The target is an isochorismatase-like domain-containing protein from Lactococcus. Its site combines a hydrophobic helical surface, bordered by lysines, with loops that carry both polar and nonpolar side chains.

Target sequence: MMKLNKQTTLLLVIDLQPFLLKLLKKAKTYAPDQVLETNEKLITMMTNAGIPSVLVSVTQKFLPRKLRQKSTQLAVSKDLLSHSKVTTYTKYQPSAYTIPELRDFLEQQNIETTILTGVVTNNGVFKTAKDLLSAGYKVIVMEDAATARTQKLHDQSIEKLKALGATIQTSDFLIDMI

Starting binder, a 65-residue minibinder with three helices: MSEEMKEEIRKRLKKIFKKFGVDDEKIFSDSNLEVLDNYALEEPDDYDDFYKILEDLFKEARRKR

Predicted structure:
Amino acid sequence: MMKLNKQTTLLLVIDLQPFLLKLLKKAKTYAPDQVLETNEKLITMMTNAGIPSVLVSVTQKFLPRKLRQKSTQLAVSKDLLSHSKVTTYTKYQPSAYTIPELRDFLEQQNIETTILTGVVTNNGVFKTAKDLLSAGYKVIVMEDAATARTQKLHDQSIEKLKALGATIQTSDFLIDMI
Amino acid sequence: MSEEMKEEIRKRLKKIFKKFGVDDEKIFSDSNLEVLDNYALEEPDDYDDFYKILEDLFKEARRKR
Repeated sequence: MMKLNKQTTLLLVIDLQPFLLKLLKKAKTYAPDQVLETNEKLITMMTNAGIPSVLVSVTQKFLPRKLRQKSTQLAVSKDLLSHSKVTTYTKYQPSAYTIPELRDFLEQQNIETTILTGVVTNNGVFKTAKDLLSAGYKVIVMEDAATARTQKLHDQSIEKLKALGATIQTSDFLIDMI
Repeated sequence: MSEEMKEEIRKRLKKIFKKFGVDDEKIFSDSNLEVLDNYALEEPDDYDDFYKILEDLFKEARRKR
């Protein structure tokens, strides 16, 4: 059984924004409200274990400022977002690894393993995982804390991530790893 | 994304942005349309959902405060 080193582990949550969750309302396994609930449980678990969480939102520079502000709001509760172990960044590209502040955070905290969650499995999650693996990080994808517009897109992305070297787990199994 | 699909998206986005008074020449560049890949829109219904949600965001943003 794999055990996580709390000192070198990060939870990375991709694009849990009300805007994106509305686009995913037809998703079934896993449904958007279920994914949000699972992620809030994961963030709570990480906070209680002293493991940092980074939550990323995506927007576009061509949007008016008020729309950018509205579109980057995160769906996670304000209580969780205010915790000292929770950090937020904004990206303008699919991969969160394009965020310089995130790369600095990973290096400064000596992160070796990233637990990756969020939306959408076949784009932001996939491209972030691919970049992290290429950069030498261990990547664990919580498949029940991610979703895509269709089951096929989700499942195909999970299989591709396995082939690239990511570990695939479910959130219930994570408690055994901490 | 096909060139025909890009042109339809430009047309729809132009209508939405003009409805809310946004000057938009850069919005319609190929690089900006490629950013829609962030939303993983595959089916025609996906784009209709996207346009509706975008209009709702504009309406919310135009309200005071």

All structures and outcomes are computed, and none has been confirmed by experiment. Each trial mutates the running best, initially the starting binder, and is compared with it.

## Trial 1: positions 32, 45 and 46

Within the binder, Asn32 to Tyr, Asp45 to Gln and Asp46 to Gln together leave predicted affinity about the same. Tyr32 keeps little of the original contact with target Phe62, and Gln45 has no steady partner. Gln46 still lies against target Arg149 but cannot form the aspartate's salt bridge, which seems dispensable in this combination. The mutations are not kept.

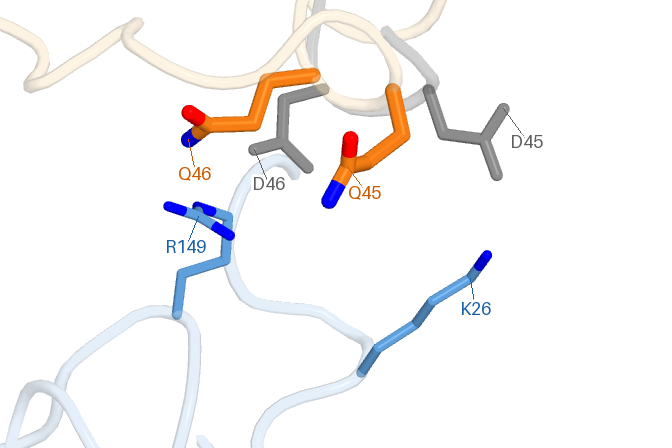
Asp46 to Gln and Asp45 to Gln near target Lys26 and Arg149, with old side chains gray, new ones orange and target residues blue. Here and below, any dashes link polar atoms that lie close in one sampled model; a bond that most other predictions lack is treated as absent in the text.

## Trial 2: position 37

The Asp37 to Ala variant is predicted to lower affinity and is dropped. Asp37, in a binder loop, makes a backbone hydrogen bond to target Asn123, whereas the variant cannot be placed reliably. Since alanine retains the backbone, the aspartate side chain may help position this loop.

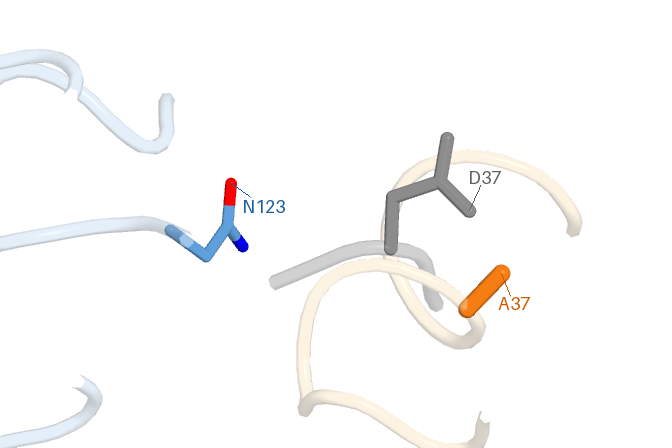
Asp37 to Ala beside target Asn123.

## Trial 3: positions 41, 49 and 57

Carrying Leu41 to Gln, Asp49 to Ile and Leu57 to Tyr, the binder is impaired in predicted binding, and the running best stands. Its placement becomes uncertain. Of the replaced residues, only Leu57 is well engaged, against target Phe19, Leu67 and Lys70, making its loss a plausible but unisolated cause.

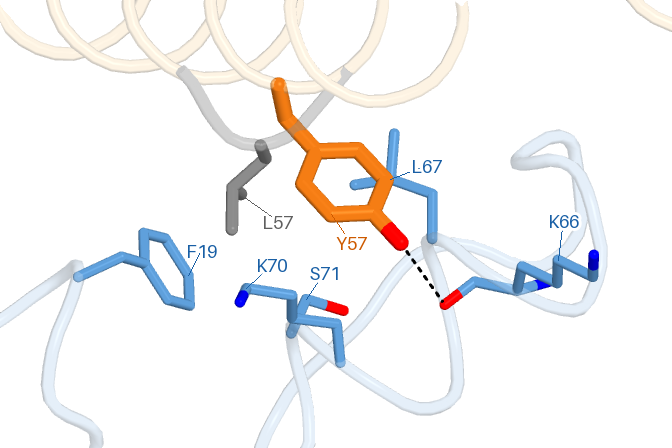
Leu57 to Tyr among target Phe19, Leu67 and Lys70.

## Trial 4: position 40

Ala40 to Asp is expected to make the binder hold the target about as well as before. Alanine only grazes the site, while aspartate gains a hydrogen bond to target Asn122 and a backbone hydrogen bond to target Arg149. Binder Glu60 loses its salt bridge with target Lys70, possibly offsetting these gains. Alanine is retained.

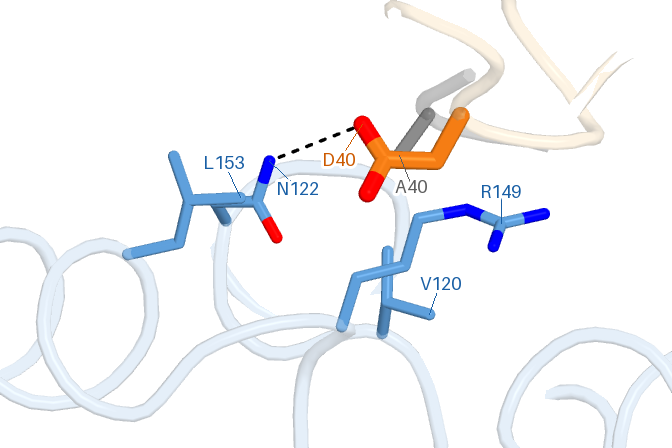
Ala40 to Asp near target Val120, Asn122, Arg149 and Leu153.

## Trial 5: position 53

Ile53 to Ala increases the binder's predicted affinity and is carried forward. In the third helix, alanine keeps the contacts with target Phe19 and Lys22 but gives up Leu23. Binder Glu60 switches its salt bridge from target Lys70 to Lys22. A smaller side chain may let the helix settle more comfortably against the target.

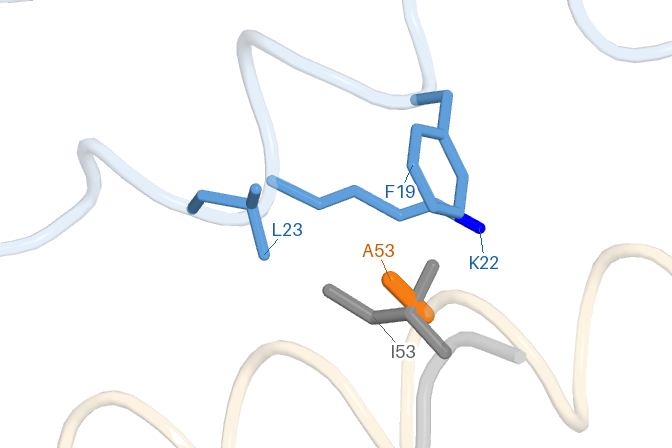
Ile53 to Ala against target Phe19, Lys22 and Leu23.

## Trial 6: positions 49, 57 and 60

The variant combining Asp49 to Tyr, Leu57 to Phe and Glu60 to Ile is predicted to lower affinity sharply and is discarded. It removes the acids paired with target Arg149 and Lys22 and enlarges the residue facing target Phe19 and Leu67. No dependable bound arrangement emerges, and the effects cannot be separated.

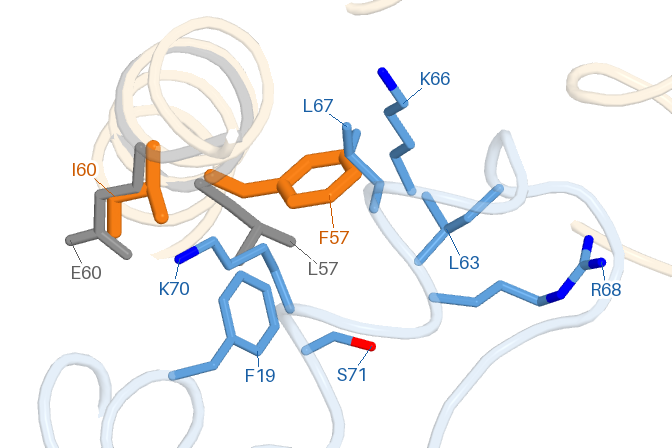
Leu57 to Phe and Glu60 to Ile, overlaid on the earlier pose, near target Phe19, Leu67 and Lys70.

## Trial 7: position 45

With Asp45 to Leu, the binder falls below the running best in computed binding, so aspartate stays. A glancing contact with target Lys26 becomes one with Arg149. Binder Pro44 gains a backbone hydrogen bond to that arginine, but binder Asp46 loses both its packing and its salt bridge there. The cost may lie in this local rearrangement.

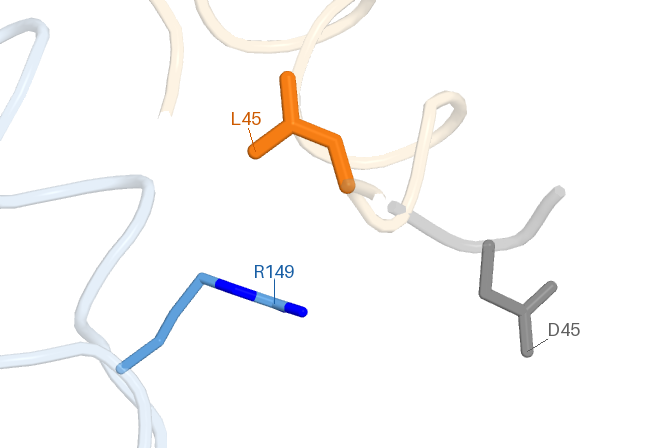
Asp45 to Leu near target Arg149, with the old binder overlaid on the new pose.

## Trial 8: positions 17, 50 and 53

Phe17 to Tyr, Phe50 to Arg and Ala53 to Glu make predicted binding much worse and are rejected. Binder Phe17 had rested on target Pro64, while binder Phe50 and Ala53 both met target Phe19. The variant has no convincing placement. Introducing charges at that hydrophobic surface is a likely penalty, although no mutation is isolated.

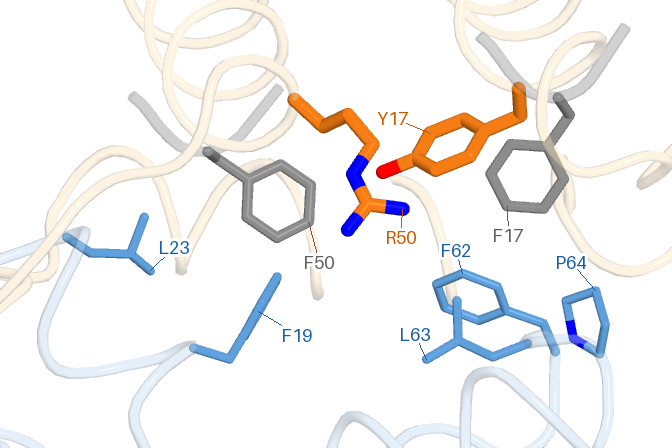
Phe17 to Tyr and Phe50 to Arg, overlaid on the earlier pose, near target Phe19, Leu23, Phe62 and Pro64.

## Trial 9: positions 38, 39 and 41

Within the binder, Asn38 to Ile, Tyr39 to His and Leu41 to Gln greatly decrease predicted affinity and are not kept. In the original loop, Asn38 contacts target Pro94 and Asn123, and Tyr39 contacts target Leu20. The mutated binder's position is too uncertain to show which loss matters.

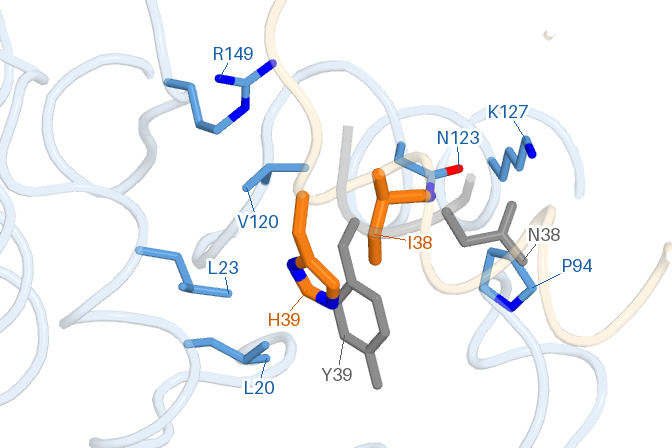
Asn38 to Ile and Tyr39 to His near target Leu20, Pro94 and Asn123.

## Trial 10: position 57

The Leu57 to Lys variant is modelled as strongly affinity-lowering and is dropped. Leucine sits among target Phe19, Leu67, Lys70 and Ser71, and with lysine no reliable complex is found. A positive charge probably suits neither the hydrophobic neighbours nor the adjacent target lysine.

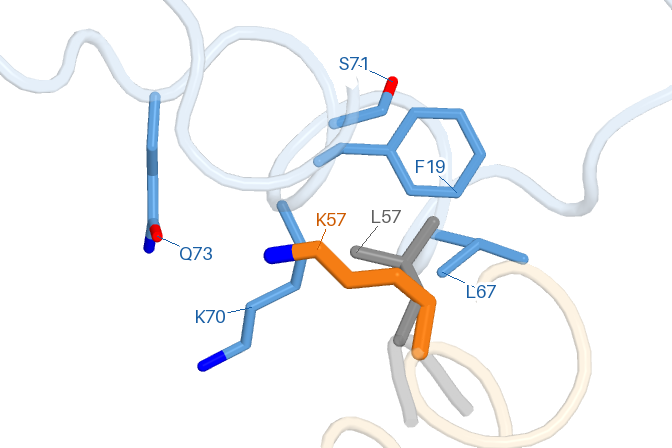
Leu57 to Lys among target Phe19, Leu67, Lys70 and Ser71.

## Trial 11: position 38

Carrying Asn38 to Trp, the binder improves in predicted binding and becomes the running best. Tryptophan preserves the contact with target Pro94 and the backbone hydrogen bond to target Asn123, and also reaches target Gln60 and Gln93. Its broad ring plausibly covers more of these loops. Binder Ile27 also gains contacts with target Phe62 and Pro64.

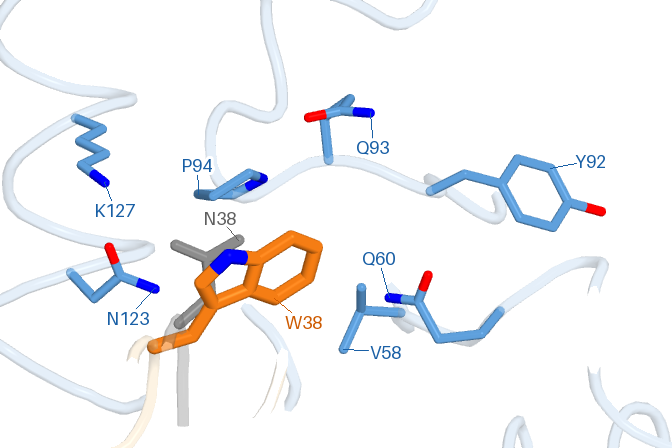
Asn38 to Trp near target Gln60, Gln93, Pro94 and Asn123.

## Trial 12: positions 39, 40 and 57

Tyr39 to Met, Ala40 to Asp and Leu57 to Trp are expected to make binding far weaker and are set aside. The complex is poorly defined. Asp40 was tolerated on an earlier background, so suspicion falls on losing the ring against target Leu20 or crowding tryptophan against target Phe19 and Leu67.

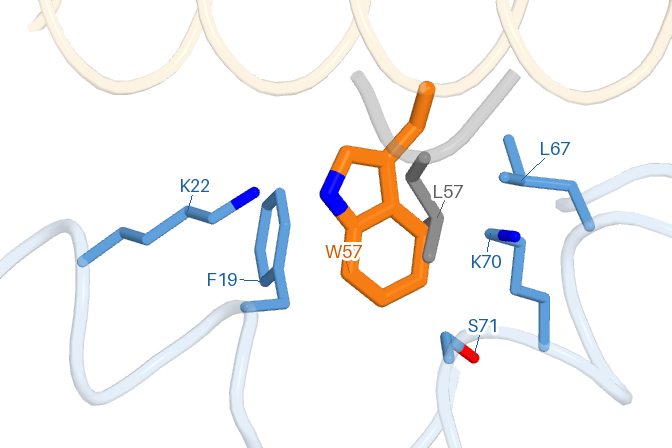
Leu57 to Trp among target Phe19, Leu67, Lys70 and Ser71.

## Trial 13: positions 40, 50 and 59

Together, Ala40 to Gly, Phe50 to Tyr and Lys59 to Glu increase predicted affinity, and all are carried forward. Gly40 gives up a backbone hydrogen bond to target Arg149, Tyr50 maintains the packing with target Phe19 and Leu23, and position 59 still has no steady partner. Binder Trp38, Tyr39 and Leu41 gain contacts, perhaps because glycine loosens their loop, but no single mutation can take the credit.

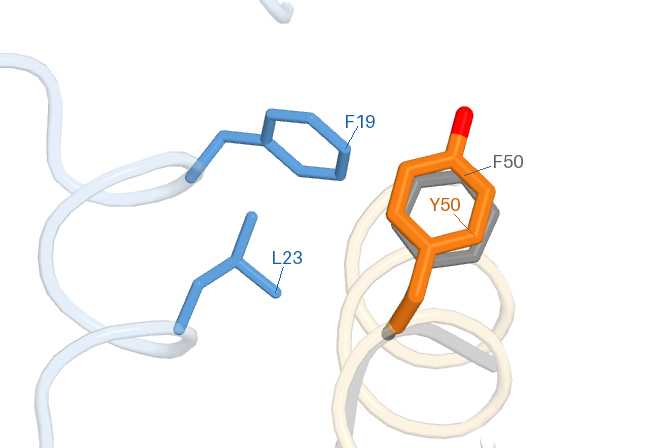
Phe50 to Tyr against target Phe19 and Leu23.

## Trial 14: position 46

The Asp46 to Tyr variant has lower computed affinity and is rejected. Tyrosine still lies against target Arg149 but forfeits salt bridges with it and target Lys26. Lost charge may contribute, although glutamine was tolerated here in trial 1, so the ring's bulk or the changed background may also matter.

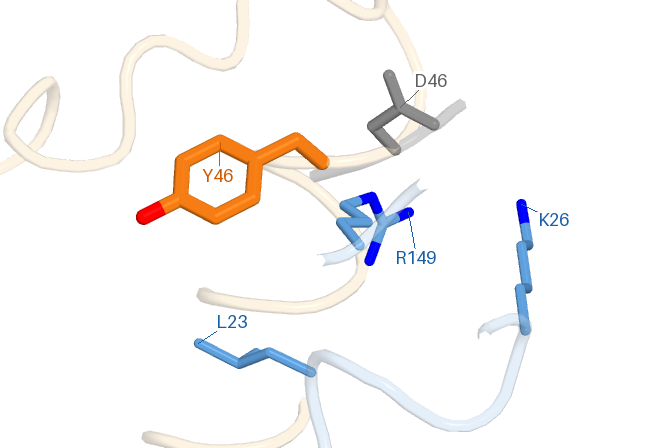
Asp46 to Tyr near target Leu23, Lys26 and Arg149.

## Trial 15: position 17

With Phe17 to Leu, predicted binding is weaker than in the running best, which stands. Phenylalanine reaches from the binder's first helix to target Pro64, whereas leucine makes no lasting contact. The smaller side chain probably lacks the necessary reach.

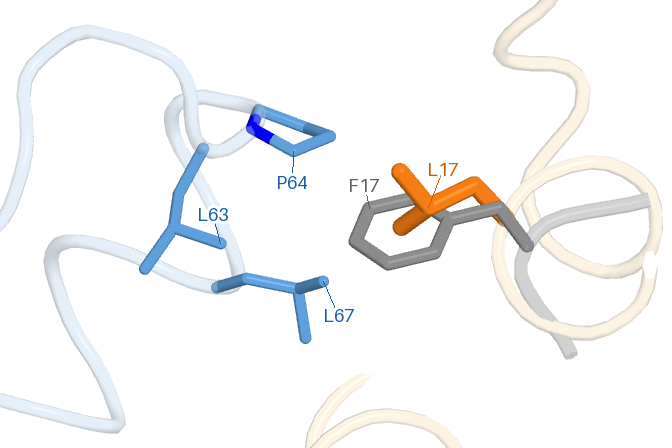
Phe17 to Leu near target Leu63, Pro64 and Leu67.

## Trial 16: position 35

Val35 to Ser is predicted to make the binder hold the target better and is kept. In the second helix, valine's packing against target Gln60 gives way to a backbone hydrogen bond with target Gln93. The binder shifts, bringing its Leu13 and Phe17 onto target Phe62 and its Leu36 onto target Gln60. The benefit may come from this repositioning more than from the hydroxyl.

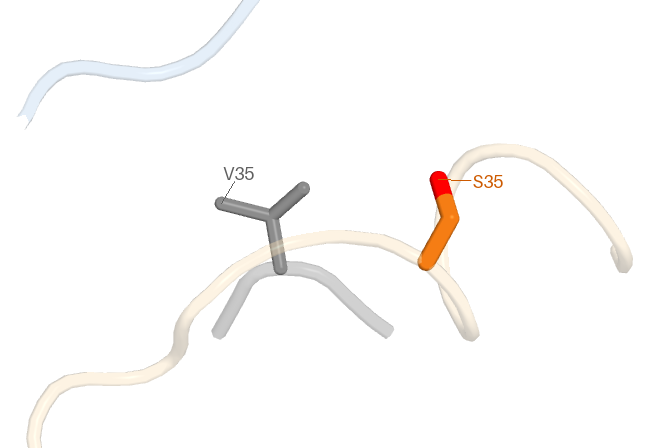
Val35 to Ser, with the old binder overlaid on the new pose and no target residue near enough to draw.

## Trial 17: position 53

Ala53 to Tyr greatly decreases the binder's predicted affinity and is discarded. Tyrosine retains target Phe19 but loses Lys22, and binder Leu13, Ser35 and Tyr39 lose contacts too. As alanine also outperforms isoleucine, space here appears limited.

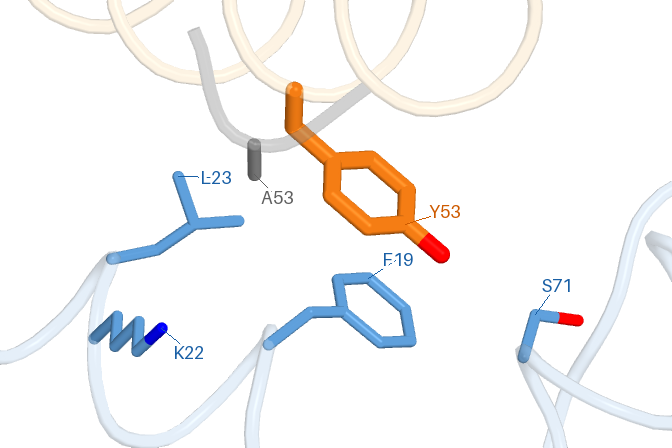
Ala53 to Tyr near target Phe19, Lys22, Leu23 and Ser71.

## Trial 18: position 49

The Asp49 to Glu variant is predicted to lower affinity and is not kept. Aspartate forms a salt bridge with target Arg149, while the longer glutamate merely brushes target Lys22 and Leu23. Binder Ser35 also switches from target Gln93 to Gln60. With charge unchanged, geometry is the likely cause.

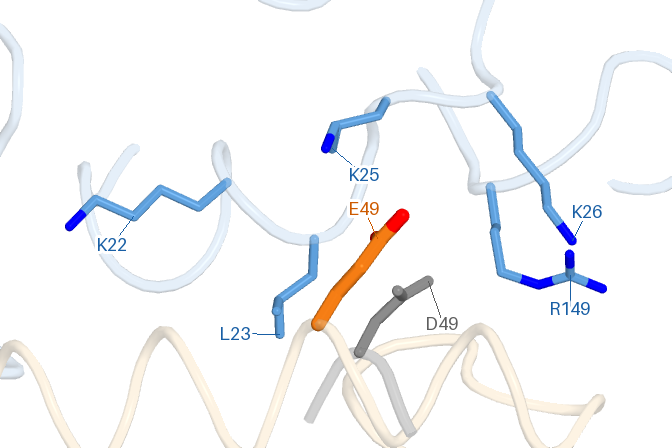
Asp49 to Glu near target Lys22, Leu23 and Arg149.

## The overall best design

The best design comes from trial 16 and carries Val35 to Ser, Asn38 to Trp, Ala40 to Gly, Phe50 to Tyr, Ile53 to Ala and Lys59 to Glu. Its predicted binding is far better than the starting binder's, and its interface is modelled with moderate confidence.

Final sequence: MSEEMKEEIRKRLKKIFKKFGVDDEKIFSDSNLESLDWYGLEEPDDYDDYYKALEDLFEEARRKR

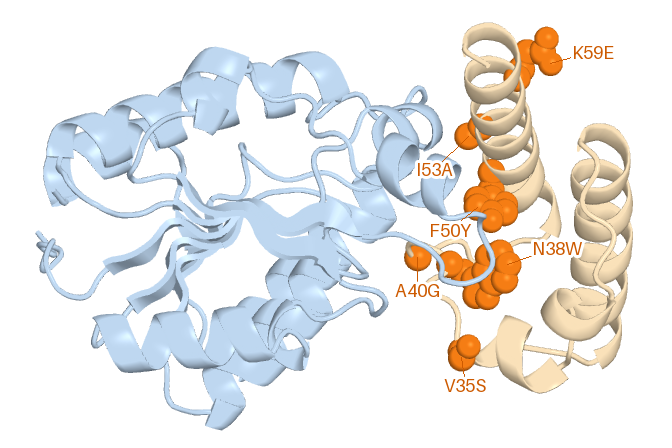
The final complex, with the target pale blue, the binder pale orange and the mutated side chains as orange spheres.

## What the target wants from a binder

Against target Phe19 and its helical neighbours, the predictions favor a binder helix with an aromatic ring at 50, a small residue at 53 and leucine at 57. Acids flank this core: binder Asp46 and Asp49 pair with target Arg149, and binder Asp56 and Glu60 with target Lys22.

At the target's loops, they favor binder Phe17 against target Phe62, serine at 35, and aspartate at 37, which hydrogen bonds to target Gln60 and Asn123. Binder Tyr39 spans both regions, although it is never mutated alone. Tryptophan is favored at 38, but it is not among the final model's main contacts, so its role there is uncertain.

The predictions argue against bulk at binder position 53, lysine at 57, tyrosine at 46, leucine at 45, and shrinking Phe17 or Asp37. Aromatic residues at 57 also fare poorly, though only tested alongside other mutations. At 49, even lengthening aspartate to glutamate is disfavored.